# Nanobody mutations at a strand and loop site on a BssS family protein

The site on this BssS family protein posed a mixed chemical problem. A strand offered backbone groups that needed hydrogen-bond partners, while aromatic and aliphatic side chains on that strand and a nearby loop offered nonpolar surface to cover. All structures and outcomes here were computed, not measured, and real binding may differ.

Target sequence: MSKGLHINPIAGWQFKAVEHLQLVLMEISYLSTPFQNLDEAQKAPLLGLTAQEARELSEALRRSAEHLEGLQMRSPEGPKH

Starting nanobody: EVQLVESGGGLVQPGGSLRLSCAASGRTSSILMSAWYRQAPGKGRELVAGITTSGETYYADSVKGRFTISRDNAKNTLYLQMNSLRPEDTAVYYCAALALEPDPDNPFSGSLKLYWGQGTLVTVSS

Residues were numbered sequentially along each chain, not by an antibody scheme. Initially, the binder's CDR3 paired its backbone with target Ala11, Trp13 and Phe15, while binder Met33, Leu47, Thr52 and Tyr58 gathered around the target loop at Pro34 and Phe35.

Round 1. The mutation p.Gly110Ala added a methyl group to a CDR3 glycine whose backbone was hydrogen-bonded to that of target Trp13. Predicted affinity was essentially unchanged, and the starting design was retained. Alanine kept the bond and also packed against Trp13, without evident benefit in this sequence.

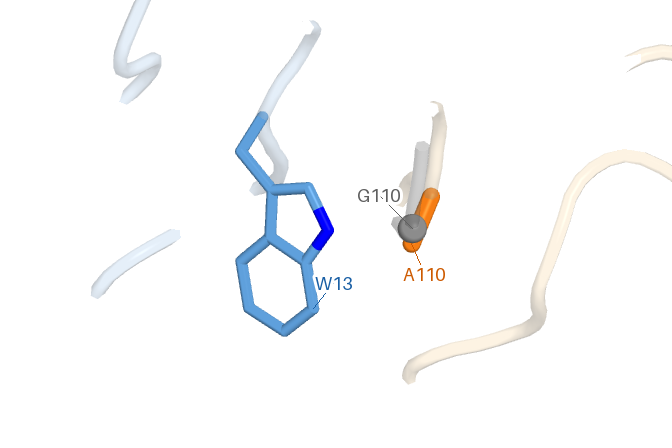
The p.Gly110Ala site beside target Trp13, with the old side chain gray, the new one orange and target residues blue. Each close-up shows one of several predicted models, with close polar atoms joined by dashes; some don't hold up in repeat predictions, and the text doesn't count them.

Round 2. In p.Ser34Ile/p.Leu100Tyr/p.Leu112Trp, each side chain grew. Binder Ser34 had grazed target Phe35, and Leu100 had rested on target Ile10, Ala11 and Trp13. Binder Leu112 had paired with the backbone of target Ala11 and packed against Ala11, Leu31 and Leu38. The combination was computed to be strongly unfavorable and was dropped. No reliable binding arrangement emerged. Crowding was a plausible cause, but no single mutation could be blamed.

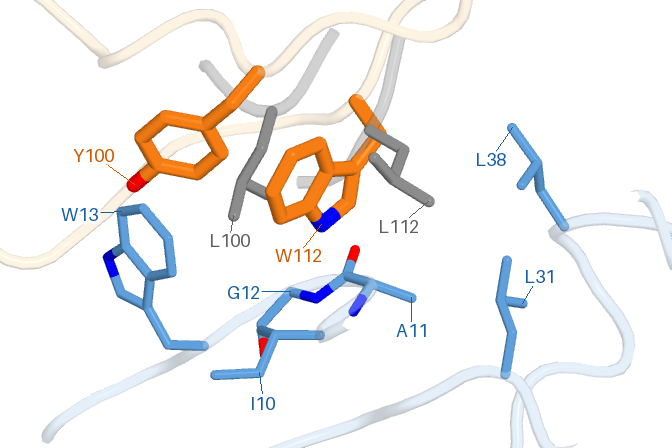
The p.Leu100Tyr/p.Leu112Trp mutations, laid onto the earlier pose, with target Ile10, Ala11, Gly12, Trp13, Leu31 and Leu38.

Round 3. In CDR1, p.Leu32Ile moved the branch point of a side chain that only brushed target Ile10. Predicted affinity stayed about level, so leucine remained. Isoleucine lay at the fringe of target Pro9 and Ile10, probably too peripheral for its shape to matter much.

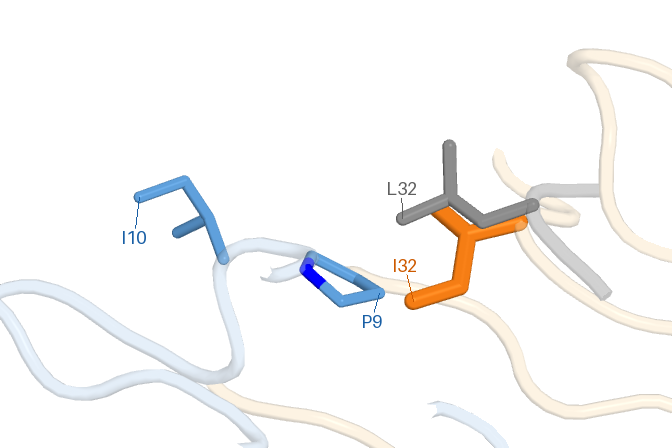
The p.Leu32Ile site with target Pro9 and Ile10.

Round 4. The CDR2 mutation p.Tyr58Asp put a short acid in place of a ring that lay against target Phe35. It was computed to be roughly neutral and was not kept. Aspartate still contacted Phe35, suggesting that this contact did not require an aromatic partner.

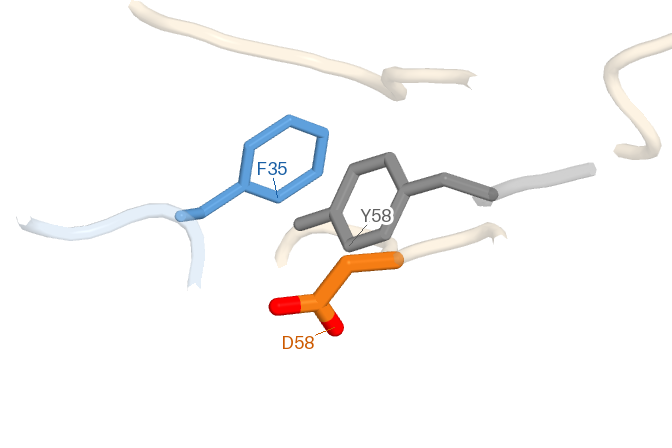
The p.Tyr58Asp site with target Phe35.

Round 5. The set p.Leu32Ile/p.Tyr58Arg/p.Phe108Tyr altered every CDR. Binder Leu32 had skimmed target Ile10, Tyr58 had leaned on target Phe35, and Phe108 had met target Phe15 through both packing and backbone hydrogen bonding. Predicted affinity increased, making this the best design so far. Arg58 and Tyr108 preserved their predecessors' contacts, Ile32 lightly touched target Pro9, and binder Glu56 newly packed against target Phe35. Fuller coverage of that ring may have helped, although this round did not separate the mutations' contributions.

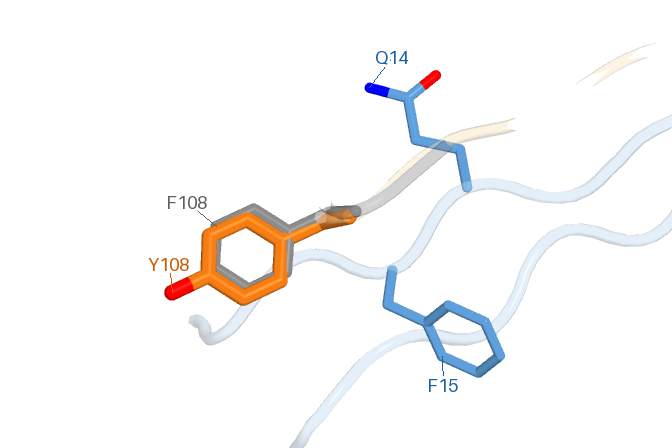
The p.Phe108Tyr site with target Gln14 and Phe15.

Round 6. With p.Glu101Val, a CDR3 acid that had no lasting target contact became nonpolar. Predicted affinity hardly moved, and glutamate was retained. Valine likewise found no stable partner, consistent with a position outside the interface.

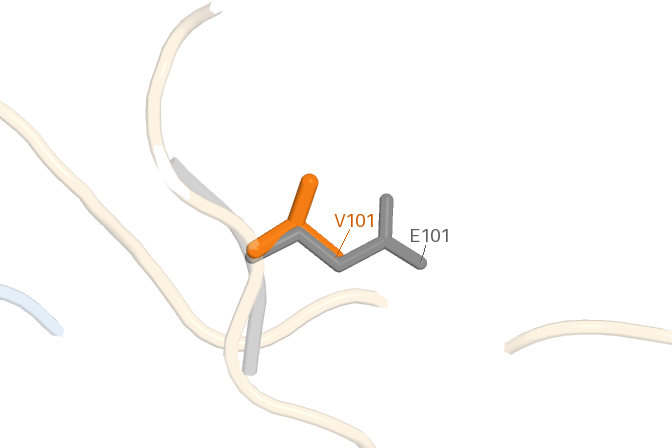
The p.Glu101Val site, with no target residue near enough to draw.

Round 7. The mutation p.Gly110Leu placed a large aliphatic group on the residue paired with the backbone of target Trp13. Predicted affinity decreased sharply, and the variant was discarded. The binder could no longer be placed with confidence. Backbone pairing brings two chains close together, and there was probably too little room for leucine.

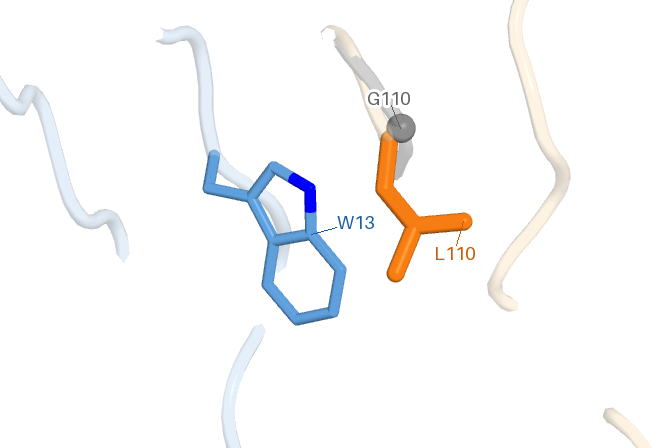
The p.Gly110Leu site with target Trp13.

Round 8. Before p.Met33Val/p.Thr57Ile/p.Gly110Val, binder Met33 had covered target Pro34 and Phe35, Thr57 had grazed target Phe35, and Gly110 had paired with target Trp13. The set was computed to be unfavorable and was not carried forward. Val33 reached Phe35 but not Pro34, Ile57 made no steady contact, and binder Glu56 came away from Phe35. Val110 kept the backbone bond and packed against Trp13. Thinner coverage of the target loop may have outweighed that addition, though the individual effects were unresolved.

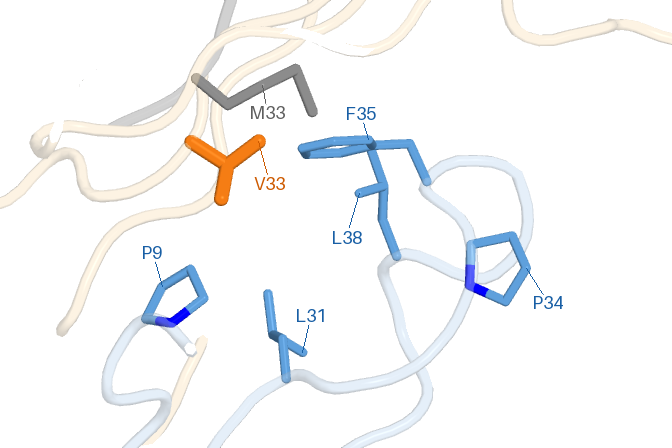
The p.Met33Val site with target Pro9, Leu31, Pro34, Phe35 and Leu38.

Round 9. In CDR3, p.Leu100Arg introduced a charge where leucine then lay against target Ile10 and Trp13. There was no appreciable change in predicted affinity, and leucine stayed. Arginine still packed against Trp13 and hydrogen-bonded to the backbone of target Ile10 and Ala11, while binder Leu112 lost contact with target Leu31. The polar gains may simply have offset the lost packing and the cost of removing water from a charge.

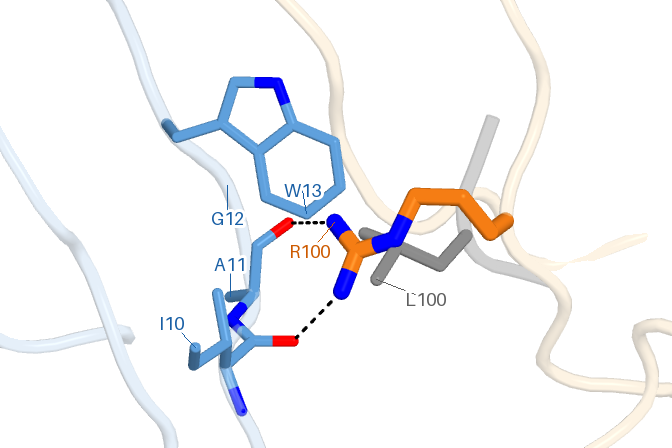
The p.Leu100Arg site with target Ile10, Ala11, Gly12 and Trp13.

Round 10. The mutation p.Tyr108Ile removed the ring from a residue that packed against target Phe15 and bonded to its backbone. A large decrease in predicted affinity followed, so tyrosine was kept. No dependable complex was obtained. Isoleucine, shorter and branched near the backbone, probably could not reproduce the fit of a flat ring against Phe15.

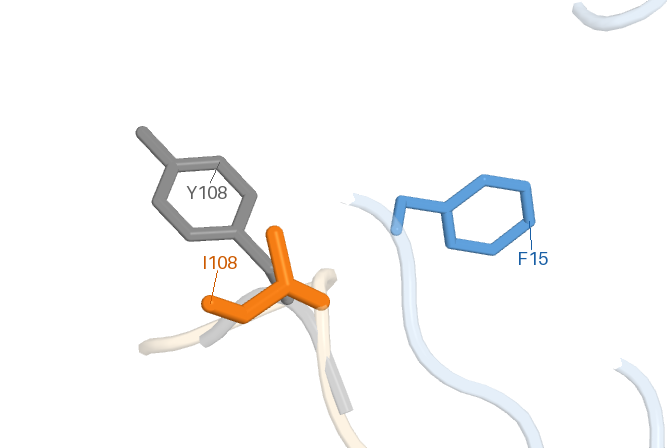
The p.Tyr108Ile site with target Phe15.

Round 11. At the same position, p.Tyr108Trp enlarged the ring that met target Phe15. This was computed to be unfavorable, and tyrosine again remained. Tryptophan preserved both the packing and the backbone bond, so the contacts did not explain the result. The bulkier indole may have fitted less comfortably.

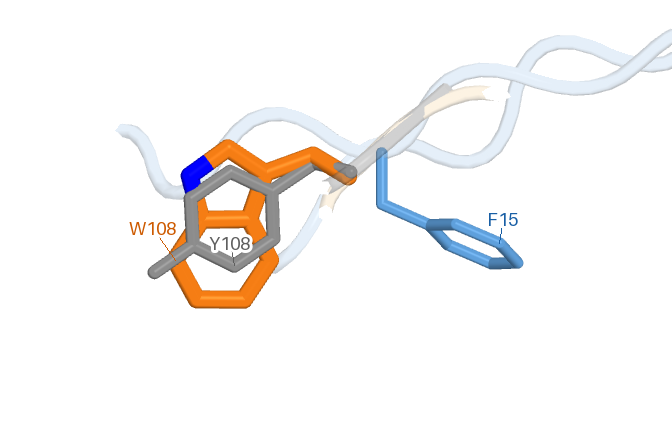
The p.Tyr108Trp site with target Phe15.

Round 12. The glycine paired with target Trp13 again received p.Gly110Ala, now in the design from round 5. Predicted affinity increased, and the variant became the best design so far. Alanine maintained the backbone bond and added packing against Trp13, although binder Leu112 lost target Leu31. A methyl group may have filled a small space or steadied the paired backbone. The same Trp13 contacts had brought no gain in round 1, so the benefit apparently depended on the surrounding sequence.

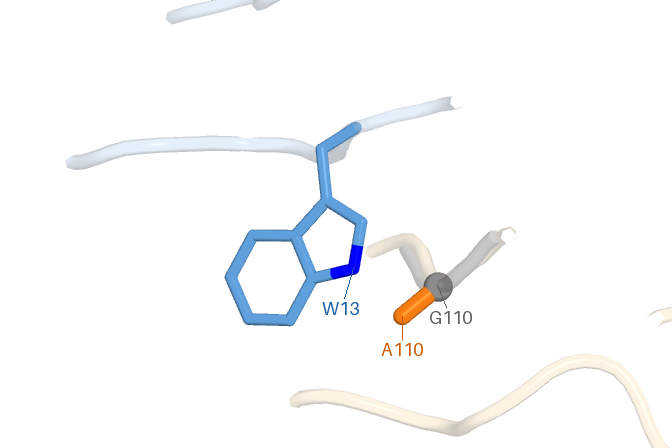
The p.Gly110Ala site with target Trp13.

Round 13. In CDR2, p.Gly50Met added a long side chain where glycine had only just reached target Phe35. The mutation was computed to be highly unfavorable and was rejected. The binder shifted, leaving Met50 in marginal contact with target Leu38. Binder Met33 and Thr52 both lost target Pro34, and binder Glu56 left target Phe35 and hydrogen-bonded to target His6. Glycine had probably left room for the target loop to settle.

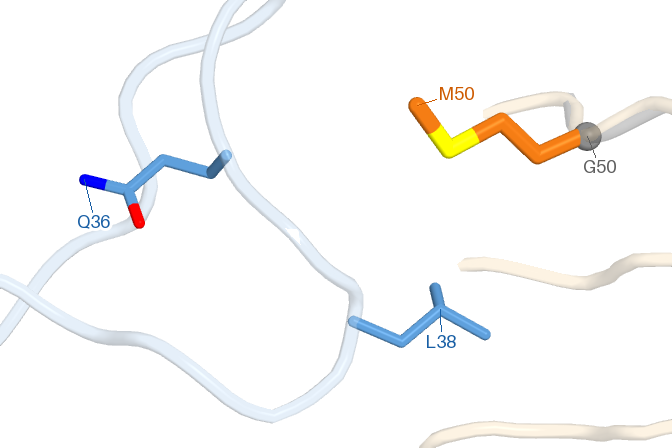
The p.Gly50Met site with target Gln36 and Leu38, the old binder laid onto the new pose.

Round 14. The mutation p.Arg58Asp reversed the charge of a residue lying against target Phe35. Predicted affinity decreased, and arginine was retained. Aspartate also contacted Phe35, so no lost partner accounted for the difference. Arginine's flat, positive guanidinium group may suit an aromatic neighbor better, or sit more easily near binder Glu56. Either reading was compatible with the similar results for tyrosine and aspartate in round 4, since neither is positively charged.

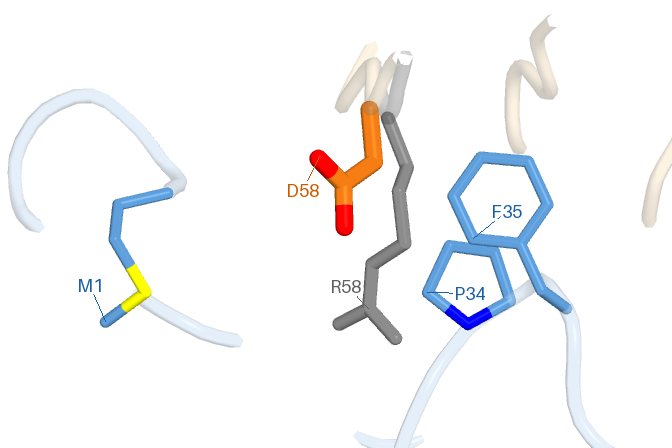
The p.Arg58Asp site with target Met1, Pro34 and Phe35, the old binder laid onto the new pose.

Round 15. The set p.Met33Val/p.Tyr108Asn/p.Ser109Thr involved both parts of the site. Binder Met33 had covered target Pro34 and Phe35, Tyr108 had paired with and packed against target Phe15, and Ser109 had bonded to the backbone of target Trp13 while resting on Gln14. Predicted affinity decreased greatly, and none of the mutations was kept. Val33 lost Pro34, Asn108 held only the backbone bond, and Thr109 merely brushed Trp13 and Gln14. Binder Glu56 lost target Phe35 as binder Leu47 gained it, and binder Leu112 regained target Leu31. Reduced side-chain contact along the strand and at Pro34 probably contributed, in unknown proportions.

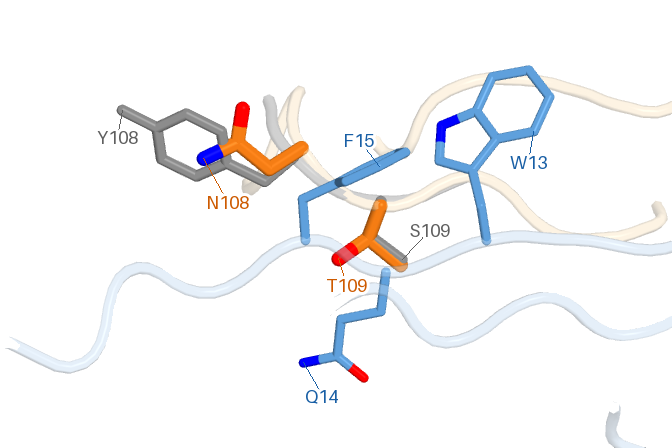
The p.Tyr108Asn/p.Ser109Thr sites with target Trp13, Gln14 and Phe15.

Round 16. With p.Arg58Met, the side chain against target Phe35 stayed long but lost its charge. The exchange was computed to be unfavorable and was set aside. Methionine still met Phe35, but binder Thr52 lost target Pro34 and binder Glu56 lost Phe35. Binder Leu100 and Leu112 gained target Ile10 and Leu31, respectively. Together with round 14, this suggested that arginine's charged end mattered and that length alone was insufficient.

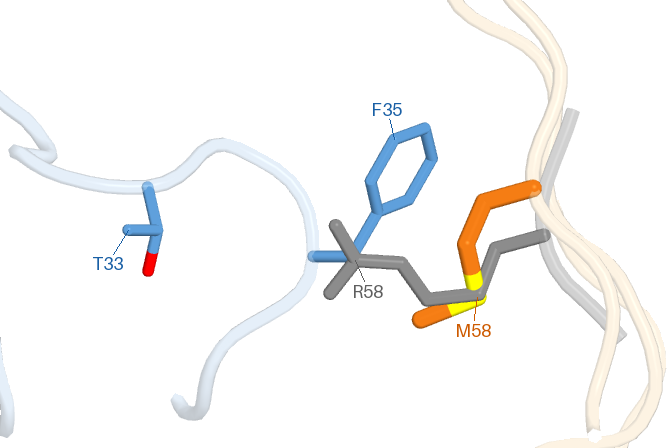
The p.Arg58Met site with target Thr33 and Phe35.

Round 17. In CDR3, p.Leu98Lys replaced a leucine that packed against target Leu38. An increase in predicted affinity made this the best design so far. Lysine kept the Leu38 contact and hydrogen-bonded to the backbone of target Pro34, Phe35 and Gln36, while binder Leu112 recovered target Leu31. Its hydrocarbon stem apparently did the work of leucine while its amine satisfied the loop's carbonyl groups. Unlike arginine in round 9, it added polar bonds without giving up packing.

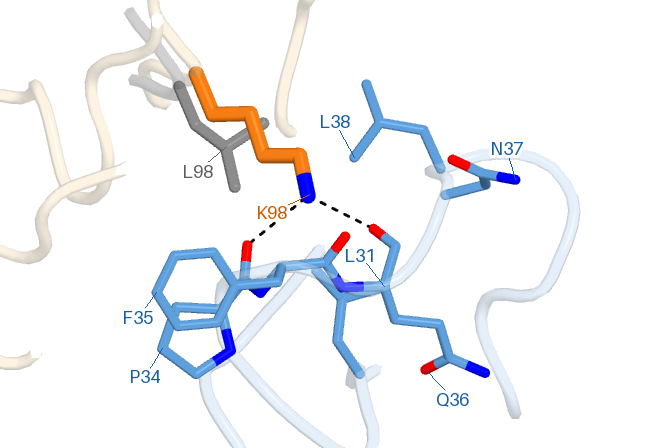
The p.Leu98Lys site with target Leu31, Pro34, Phe35, Gln36, Asn37 and Leu38.

Round 18. The CDR2 mutation p.Thr57Asn exchanged small polar residues at a position that grazed target Phe35. Predicted affinity was about the same, and threonine stayed. Asparagine's contact was equally faint, suggesting that neither side chain contributed much.

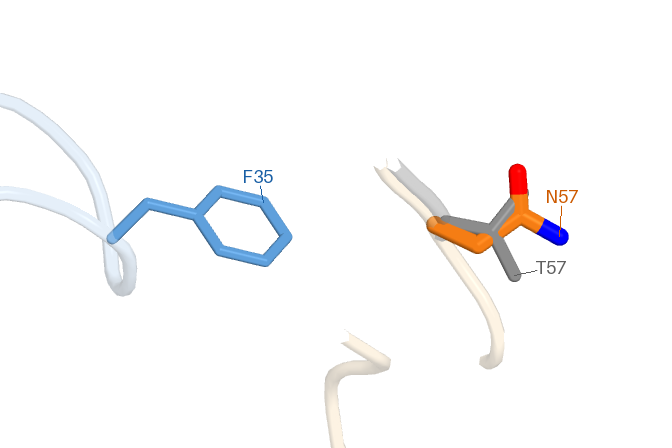
The p.Thr57Asn site with target Phe35.

The best design overall came from round 17 and carried p.Leu32Ile/p.Tyr58Arg/p.Leu98Lys/p.Phe108Tyr/p.Gly110Ala. Its predicted affinity was far above that of the starting nanobody, and its interface was modelled with confidence.

Final sequence: EVQLVESGGGLVQPGGSLRLSCAASGRTSSIIMSAWYRQAPGKGRELVAGITTSGETRYADSVKGRFTISRDNAKNTLYLQMNSLRPEDTAVYYCAAKALEPDPDNPYSASLKLYWGQGTLVTVSS

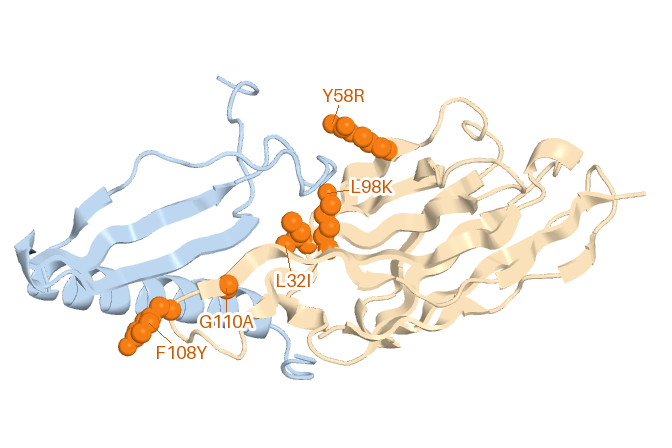
The whole final complex, with the target pale blue, the binder pale orange and side chains that differ from the start as orange spheres.

Along the target strand, the predictions favored backbone pairing of binder residues 108, 110 and 112 with target Phe15, Trp13 and Ala11, supported by side chains of suitable size. Position 108 called for a single aromatic ring, with tyrosine preferred to tryptophan or isoleucine but never compared with phenylalanine in isolation. Position 110 called for a small residue, alanine in the improved sequence. Binder Leu100, Ser109 and Leu112 completed this surface, and arginine was tolerated at 100.

At the target loop, the predictions favored binder Lys98 for combining packing with backbone hydrogen bonds, Arg58 against target Phe35, and binder Met33, Thr52 and Glu56 around the same ring. They disfavored bulk at binder positions 50 and 110, loss of the ring at 108, and aspartate or methionine in place of Arg58. Shortening binder Met33 or placing aromatics at 100 and 112 was computed to be unfavorable, but was tested only alongside other mutations. Single mutations at the peripheral binder positions 32, 57 and 101 made little predicted difference.